# Edits to a minibinder against ribosomal protein S8

The target was 30S ribosomal protein S8 from unclassified Candidatus Micrarchaeota.

Target sequence: MADLFADMLNVVKTSERANKRECFVRRSALILLVLKLLQENNYVGDIEIVDESKGGKVKVALLSRINDCSVIKPRMSVKVTAWPEYESLYLPAPTVGLLIVSTPAGVITNRAAREKKIGGRLLAYVY

Starting binder: QNILNLISIQEIIDEAKEIKDKDDLIDLIHLFGSVIKLPKFHKLSKKKRKYLIDKFLEAVKALSKDLFIKYSKKFKKFVN

This is the structural model for those sequences.
């Protein structure tokens, strides 16, 4: 089984491009938390666990608000002073989109990482 | 919703037991840190919070004593 996180983002991206109202992705701890971050930032709607067994499915309501999203590989560490550089590399404009980052404070957005004045490991972009 | 957060914590613990790469473990440790800050974790009993944190730290220690030492104090404060 390859990279479930990358597969999830690809399913979301392709489902949005097909104008679907929802999509189904494999469940994992990382997937659930990233989907919650996207929901909190109004990129996706309701998240529902469809199959509670391990390896089950999660239903995600789509809001037609995602133009592109993808995993970032390799996982690059970004120092707090370099956030503007990496944001411009992956996001189309200074106030558009999000980076999902892995930090000692948890898995959070680039905006939260800047507020906490910490660096992190890039996981994904969404815009 | 509540089940989503609880399942995610147990899945993180299960995933941690299978990780062989220290860099992947660091990302999972950060993920665990995100989950234990959720309101649903704080609403669990002290016994359950202690159990989940101890089990995760046990999995971390199995791969890296240094990472266990680095994060043990930080995570154990969420038991209280």
């Amino acid at each position: 089984m390859a990279d479930l996180f990358a597969d999830m983002l690809n399913v979301v991206k392709t489902s949005e491009r097909a104008n679907k109202r929802e999509c189904f992705v494999r469940r994992s701890a990382l997937i659930l938390l990233v989907l919650k971050l996207l929901q909190e930032n109004n990129y996706v709607g309701d998240i529902e666990i469809v199959d509670e067994s391990k390896g089950g499915k999660v239903k995600v309501a789509l809001l037609s608000r995602i133009n592109d999203c993808s995993v970032i590989k390799p996982r690059m560490s970004v120092k707090v002073t370099a956030w503007p550089e990496y944001e411009s590399l992956y996001l189309p404009a200074p106030t558009v989109g999000l980076l999902i980052v892995s930090t000692p404070a948890g898995v959070i957005t680039n905006r939260a990482a800047r507020e906490k004045k910490i660096g992190g490991r890039l996981l994904a972009y969404v815009y | 919703q509540n089940i989503l957060n609880l399942i995610s914590i147990q899945e993180i613990i299960d995933e941690a037991k299978e990780i062989k790469d220290k860099d992947d473990l660091i990302d999972l440790i950060h993920l665990f840190g995100s989950v234990i800050k959720l309101p649903k974790f704080h609403k669990l009993s002290k016994k359950k919070r202690k159990y989940l944190i101890d089990k995760f730290l046990e999995a971390v220690k199995a791969l890296s004593k240094d990472l266990f030492i680095k994060y043990s104090k930080k995570f154990k404060k969420f038991v209280n």

All structures and binding effects reported here were computed, not measured.

Variant 1. The edit D66→E lengthened an acidic side chain in the binder's fifth helix that had no stable contact with the target. The predicted effect on binding was neutral. E66 made no contact either, which probably explains the result, although binder I12 came away from target A29. The starting binder remained the parent sequence.

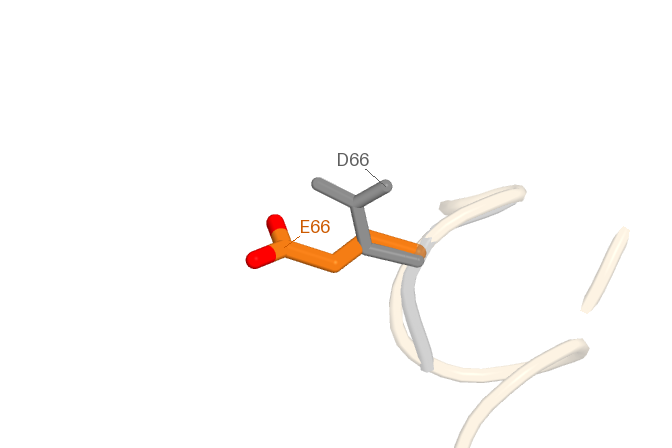
D66→E, with no target residue near enough to draw; close-ups show old side chains in gray, new ones in orange and target residues in blue. The close-ups each come from a single predicted structure, whose polar contacts are dashed; the description keeps to bonds found in a majority of the models.

Variant 2. I3→Y changed a residue of the binder's N-terminal loop that had no lasting hold on the target. Predicted binding stayed put. Y3 lay against target L33 and K36, but the added contact brought no evident benefit, and the edit was dropped.

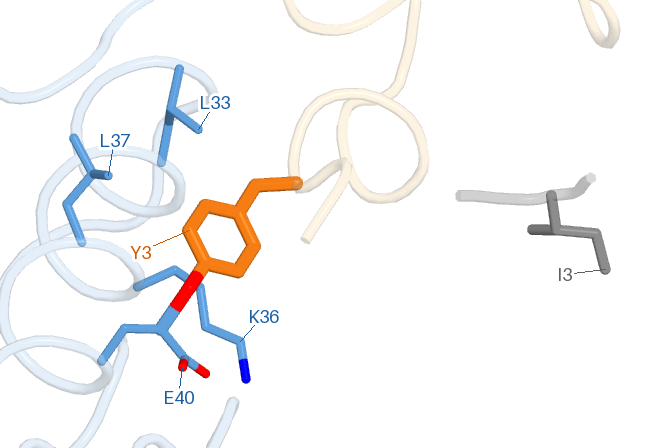
I3→Y with target L33, K36, L37 and E40.

Variant 3. This combined N5→S, I7→Y, E11→V and S34→I. Binder N5 and I7 had no stable contacts, and S34 grazed target L33 and G106. E11, in the first helix, formed a salt bridge with target R27, rested on S28 and hydrogen-bonded to the A29 backbone. Predicted recognition of the target was poorer than in the parent sequence. The variant could not be placed on the target with confidence, so its contacts are unknown. Valine cannot supply the charge pairing of E11, but any of the edits could have been responsible.

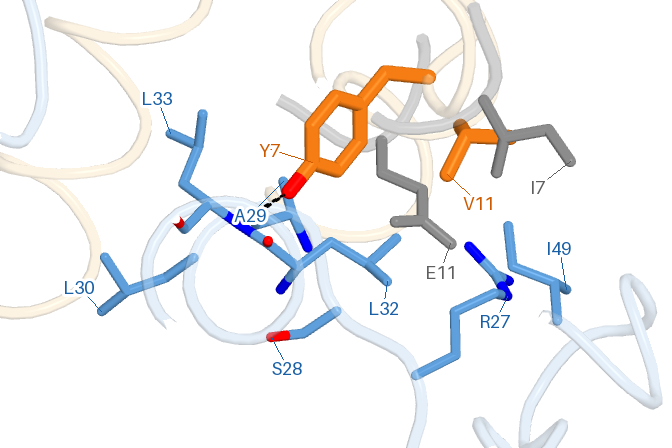
I7→Y and E11→V with target R27, S28, A29, L30, L32, L33 and I49.

Variant 4. The edits were I12→L, S34→T and L38→M. Binder I12 sat against target A29, S34 brushed L33 and G106, and the loop residue L38 had no stable contact. Modelled affinity stayed where it was. L12 kept the A29 contact, T34 skimmed target A105 and G106, and M38 remained free, as might be expected of conservative swaps. Binder L4 and I19 reached target L33 and M1 respectively, without apparent gain, and the parent was retained.

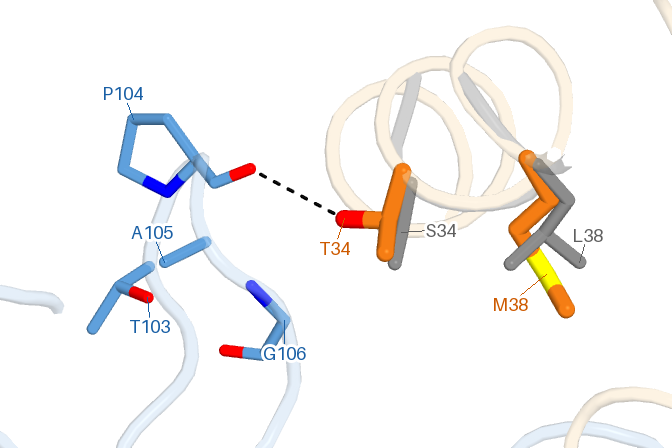
S34→T and L38→M with target T103, P104, A105 and G106.

Variant 5. S34→A removed the hydroxyl from a second-helix serine that lightly touched target L33 and G106. The edit was computed to be neutral for binding. A34 just reached target A105 and G106, while binder L4 met target L33 and binder L6 met K36. The hydroxyl apparently contributed little in this parent, which was kept.

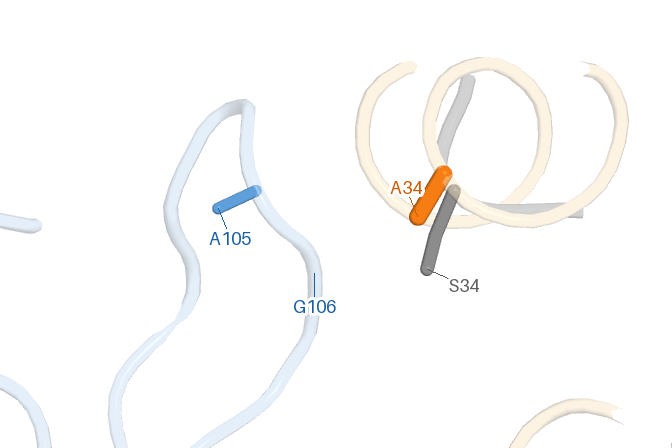
S34→A with target A105 and G106.

Variant 6. L38→Q put a polar side chain at a binder loop position with no lasting target contact. Predicted binding held level, and the edit was not adopted. Q38 also stayed clear of the target, which would explain why neither glutamine nor methionine had registered here.

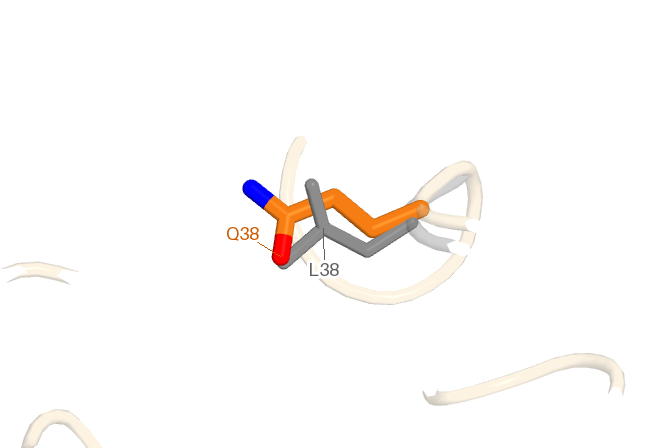
L38→Q, with no target residue near enough to draw.

Variant 7. S8→N changed a loop residue just ahead of the binder's first helix, where serine made no stable contact. Predicted recognition was greatly improved over the parent sequence. N8 only grazed target R27, but binder E15 and L28 now rested on target M1, with E15 also hydrogen-bonding to its backbone. The asparagine's own contact seemed too slight to explain the gain, so it may have acted by changing how the loop and helix were seated. This variant became the parent sequence.

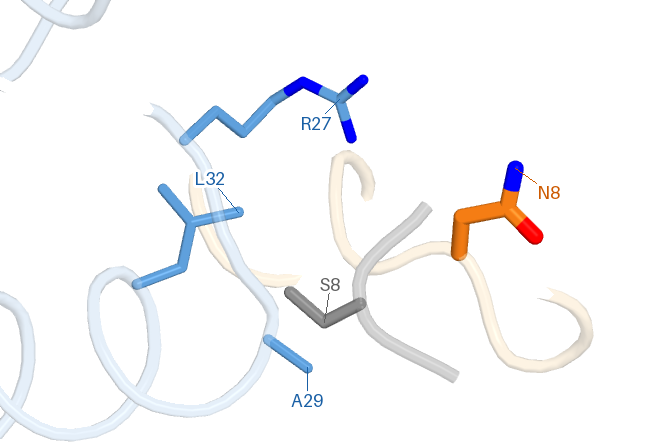
S8→N with target R27, A29 and L32.

Variant 8. E15→D shortened the first-helix glutamate that lay against target M1 and hydrogen-bonded to its backbone. The expected affinity was essentially unchanged. D15 no longer held the target, and binder L28 also left M1. The M1 contacts therefore seemed dispensable, and were unlikely to account for the gain from N8. The parent kept E15.

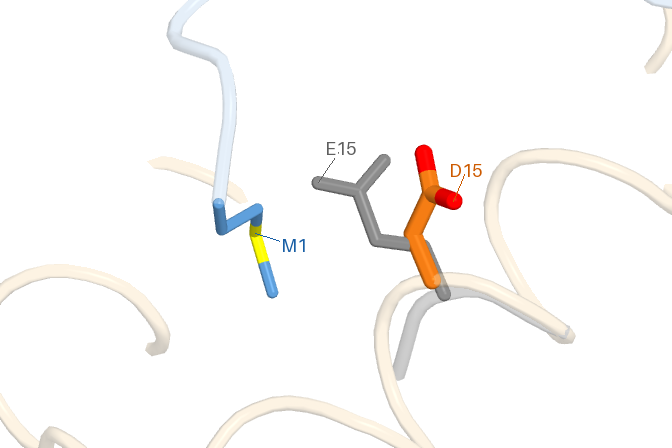
E15→D with target M1.

Variant 9. The edits were L6→I, E15→M and H30→Y. Binder L6 rested on target I49, and E15 on M1. H30, in the second helix, lay along target S102, T103 and P104, hydrogen-bonding to S102 and the T103 backbone. Together the edits were predicted to be unfavorable for binding, and none was kept. I6 added packing on target L32 and a backbone hydrogen bond to R27, while M15 lost contact. Y30 kept the histidine's packing but not its hydrogen bonds. Binder E11 also lost its salt bridge to target R27, and binder D27 its hydrogen bond to S102. These polar losses plausibly outweighed the new packing, though no edit was isolated.

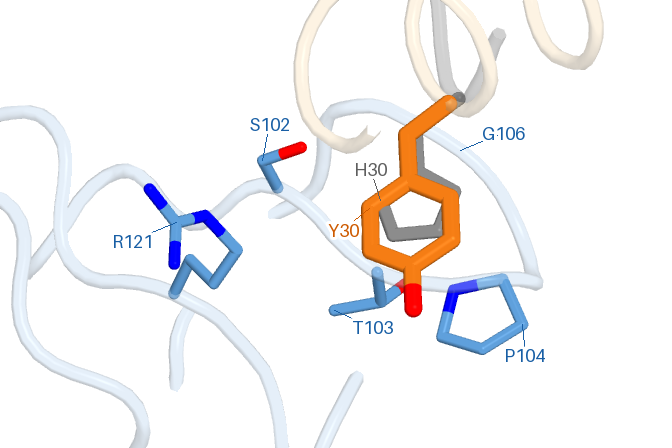
H30→Y with target S102, T103, P104, G106 and R121.

Variant 10. This combined L6→K, L31→V and K74→F. Binder L6 touched target I49, L31 in the second helix touched A29, L30 and V107, and K74 in the fifth hydrogen-bonded to the P104 backbone. Predicted binding went up. K6 retained the I49 contact and formed a salt bridge with target E52, a suitable job for a long aliphatic chain with a charged tip. V31 settled on target L30 and L33, binder I7 gained contact with L33, and F74 only brushed P104. Binder L28 and the E15 hydrogen bond disengaged from M1. The new charge pair and the repacking were both possible causes, and all three edits entered the parent sequence.

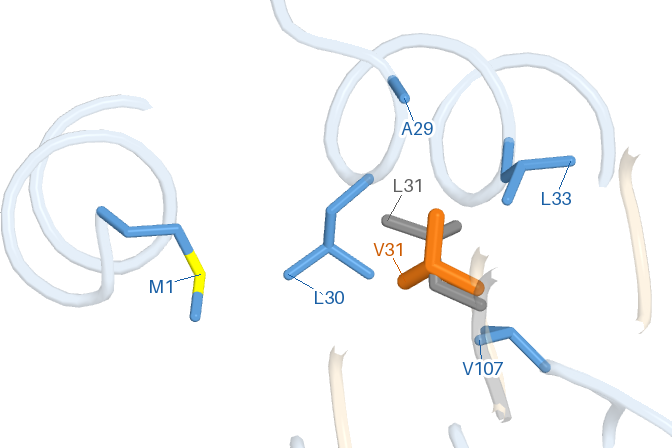
L31→V with target M1, A29, L30, L33 and V107.

Variant 11. The edits were I3→M, I12→L and S34→A. In this parent, binder I3 lay against target L32 and I47, I12 against A29, and S34 against L33, with a hydrogen bond to the V107 backbone. Modelled recognition was poorer than in the parent sequence, which was retained. M3 spread onto target K36 and I49 as well, L12 stayed on A29, and A34 kept the packing without the hydrogen bond. Alanine had been tolerated before that bond existed, so its loss may have mattered now, although the other edits could not be excluded.

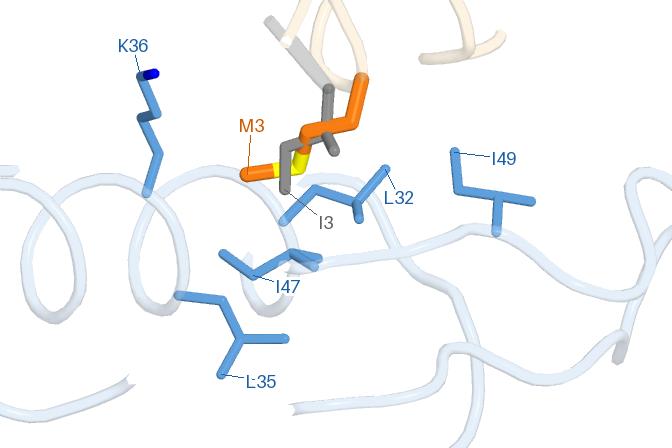
I3→M with target L32, L35, K36, I47 and I49.

Variant 12. This combined N8→S, E11→F, D24→S and K37→R. Binder N8 grazed target R27, E11 formed a salt bridge with it, D24 had no stable contact, and K37 hydrogen-bonded to the A105 backbone. Predicted affinity fell sharply, and the variant was discarded. S8 and S24 of the binder made no contact, and R37 preserved the A105 bond. F11 covered target R27, S28 and A29 but could not form a salt bridge, and binder K6 lost its pairing with E52. Undoing the earlier favorable edit at position 8 and losing these charge pairs were likely contributors, but could not be separated.

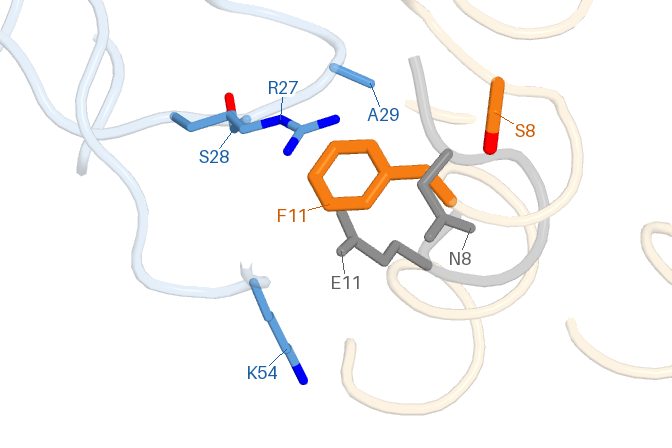
E11→F and N8→S with target R27, S28, A29 and K54.

Variant 13. The edits were I7→L, D27→Q and S34→Y. Binder I7 lay on target A29, L32 and L33, and S34 on L33 with its V107 backbone bond. D27, in the second helix, formed salt bridges with target R75 and R121 and a hydrogen bond to S102. The computed effect on binding was strongly unfavorable. L7 matched the isoleucine's contacts. Q27 kept the S102 bond and reached target L30 and L123, but lost the salt bridges. Y34 touched L33 and G106 without bonding to V107, and binder L4 and K37 lost their holds on target L33 and A105 respectively. Removing the charge beside the arginines was a likely cost, though the bulky tyrosine may have shared the blame. The parent was unchanged.

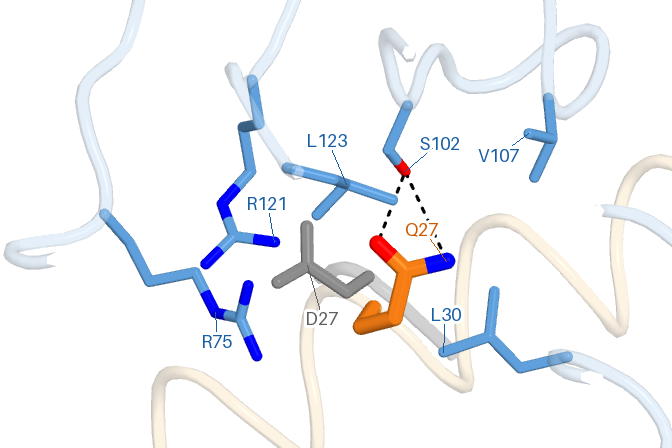
D27→Q with target L30, R75, S102, V107, R121 and L123.

Variant 14. H30→R replaced the binder histidine that lay along target S102 to P104 and hydrogen-bonded to S102 and the T103 backbone. Predicted binding went down, so H30 stayed. R30 kept the packing and bonded to the S102 backbone, but lost the T103 bond and brought a positive charge close to target R121, whose salt bridge with binder D23 disappeared. Repulsion probably contributed, and the loss of the T103 bond, also seen with tyrosine, suggested that histidine fitted this loop particularly well.

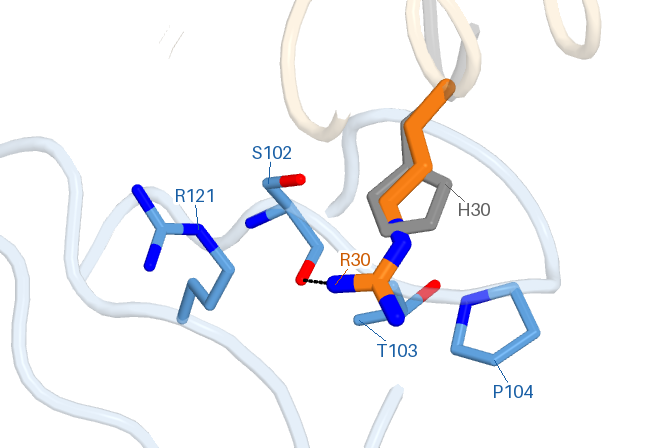
H30→R with target S102, T103, P104 and R121.

Variant 15. L4→F enlarged a binder loop residue that rested on target L32, L33 and K36. Recognition was predicted to be poorer than in the parent sequence. F4 held L33 and K36 but lost L32, suggesting that a flat ring fitted this helix surface less well than branched leucine. L4 was retained.

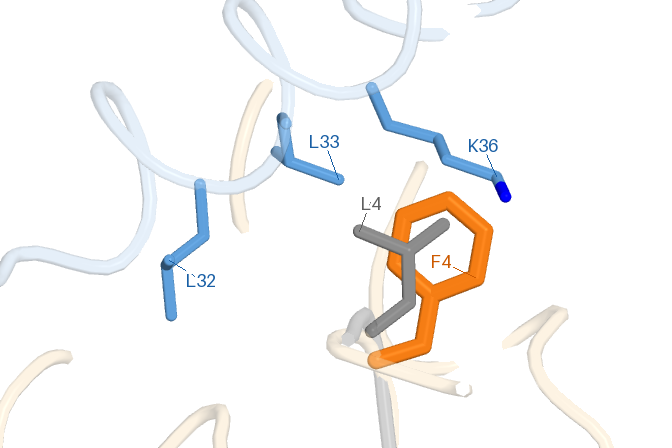
L4→F with target L32, L33 and K36.

Variant 16. The edits were N5→D, K40→Y, A59→V and F74→K. Binder N5 in the N-terminal loop, K40 in the third helix and A59 in the fourth had no stable contacts, while F74 brushed target P104. Modelled affinity rose. The restored K74 hydrogen-bonded to the P104 backbone, which phenylalanine's side chain could not do, and binder Y71 came to rest on the same proline. This offered the most direct explanation, but D5, Y40 and V59, though still out of contact, may have helped through charge or folding. All four edits were carried into the parent sequence.

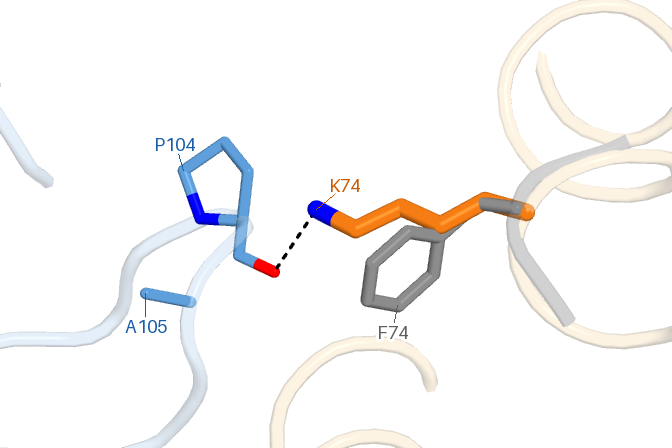
F74→K with target P104 and A105.

Variant 17. This combined E15→D, D27→Y, V31→E and V35→Y. Binder E15 was again bonded to target M1, and D27 paired with R75 and R121 and bonded to S102. V31 sat on target A29, L30 and L33, and V35 skimmed L33. The predicted effect was highly unfavorable for binding, and the parent stood. D15 formed a salt bridge with target K54, and Y35 packed against A29 and L33 and bonded to the L30 backbone. Y27 lay against the arginines without balancing their charge, while E31 placed an acid against hydrophobic L30 and V107. Binder D23 also left R121, and Y71 left P104. The mismatches at positions 27 and 31 were the likeliest causes, although neither was tested alone.

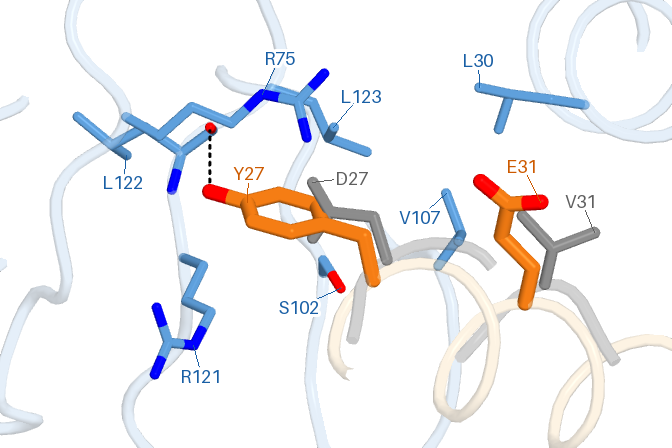
D27→Y and V31→E with target L30, R75, S102, V107, R121, L122 and L123.

Variant 16 was the best design overall, with a confidently modelled interface and far better predicted binding than the start. It carried N5→D, L6→K, S8→N, L31→V, K40→Y and A59→V, with position 74 back at lysine.

Final binder: QNILDKINIQEIIDEAKEIKDKDDLIDLIHVFGSVIKLPYFHKLSKKKRKYLIDKFLEVVKALSKDLFIKYSKKFKKFVN

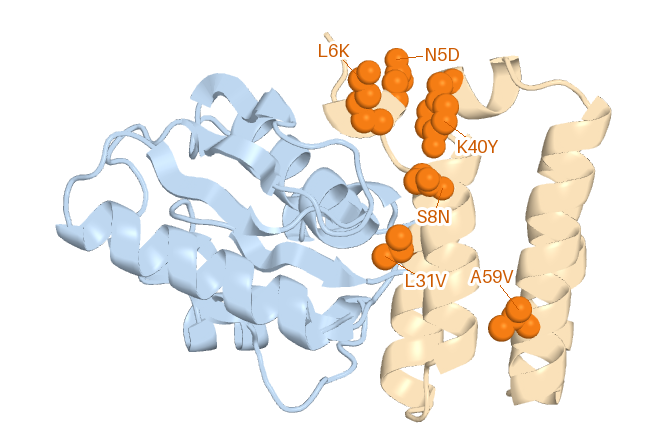
The final complex, with the target in pale blue, the binder in pale orange and side chains that differ from the start as orange spheres.

The predictions favored a binder that covered the target's hydrophobic A29, L30, L32 and L33 with aliphatic side chains, here L4, I7, I12 and V31, with I3 reaching target I47. They favored acids opposite the target's arginines: binder D27 at R75 and R121, flanked by D23 and D24, and binder E11 at R27. Binder K6 suited target I49 and E52. Along target S102 to V107, the favored side chains were hydrogen bonders, namely binder H30, S34, K37 and K74, with Y71 resting on P104. Asparagine at binder position 8 gave the clearest single-edit gain despite making little contact.

Single edits argued against arginine at binder position 30, near target R121, and phenylalanine at position 4. Combined edits argued, less directly, against removing the acids at positions 11 and 27, putting an acid at 31, or replacing serine at 34 once it had bonded to the target. Binder positions 38 and 66 and the contacts with target M1 mattered little, and extra packing alone was no reliable guide to better predicted binding.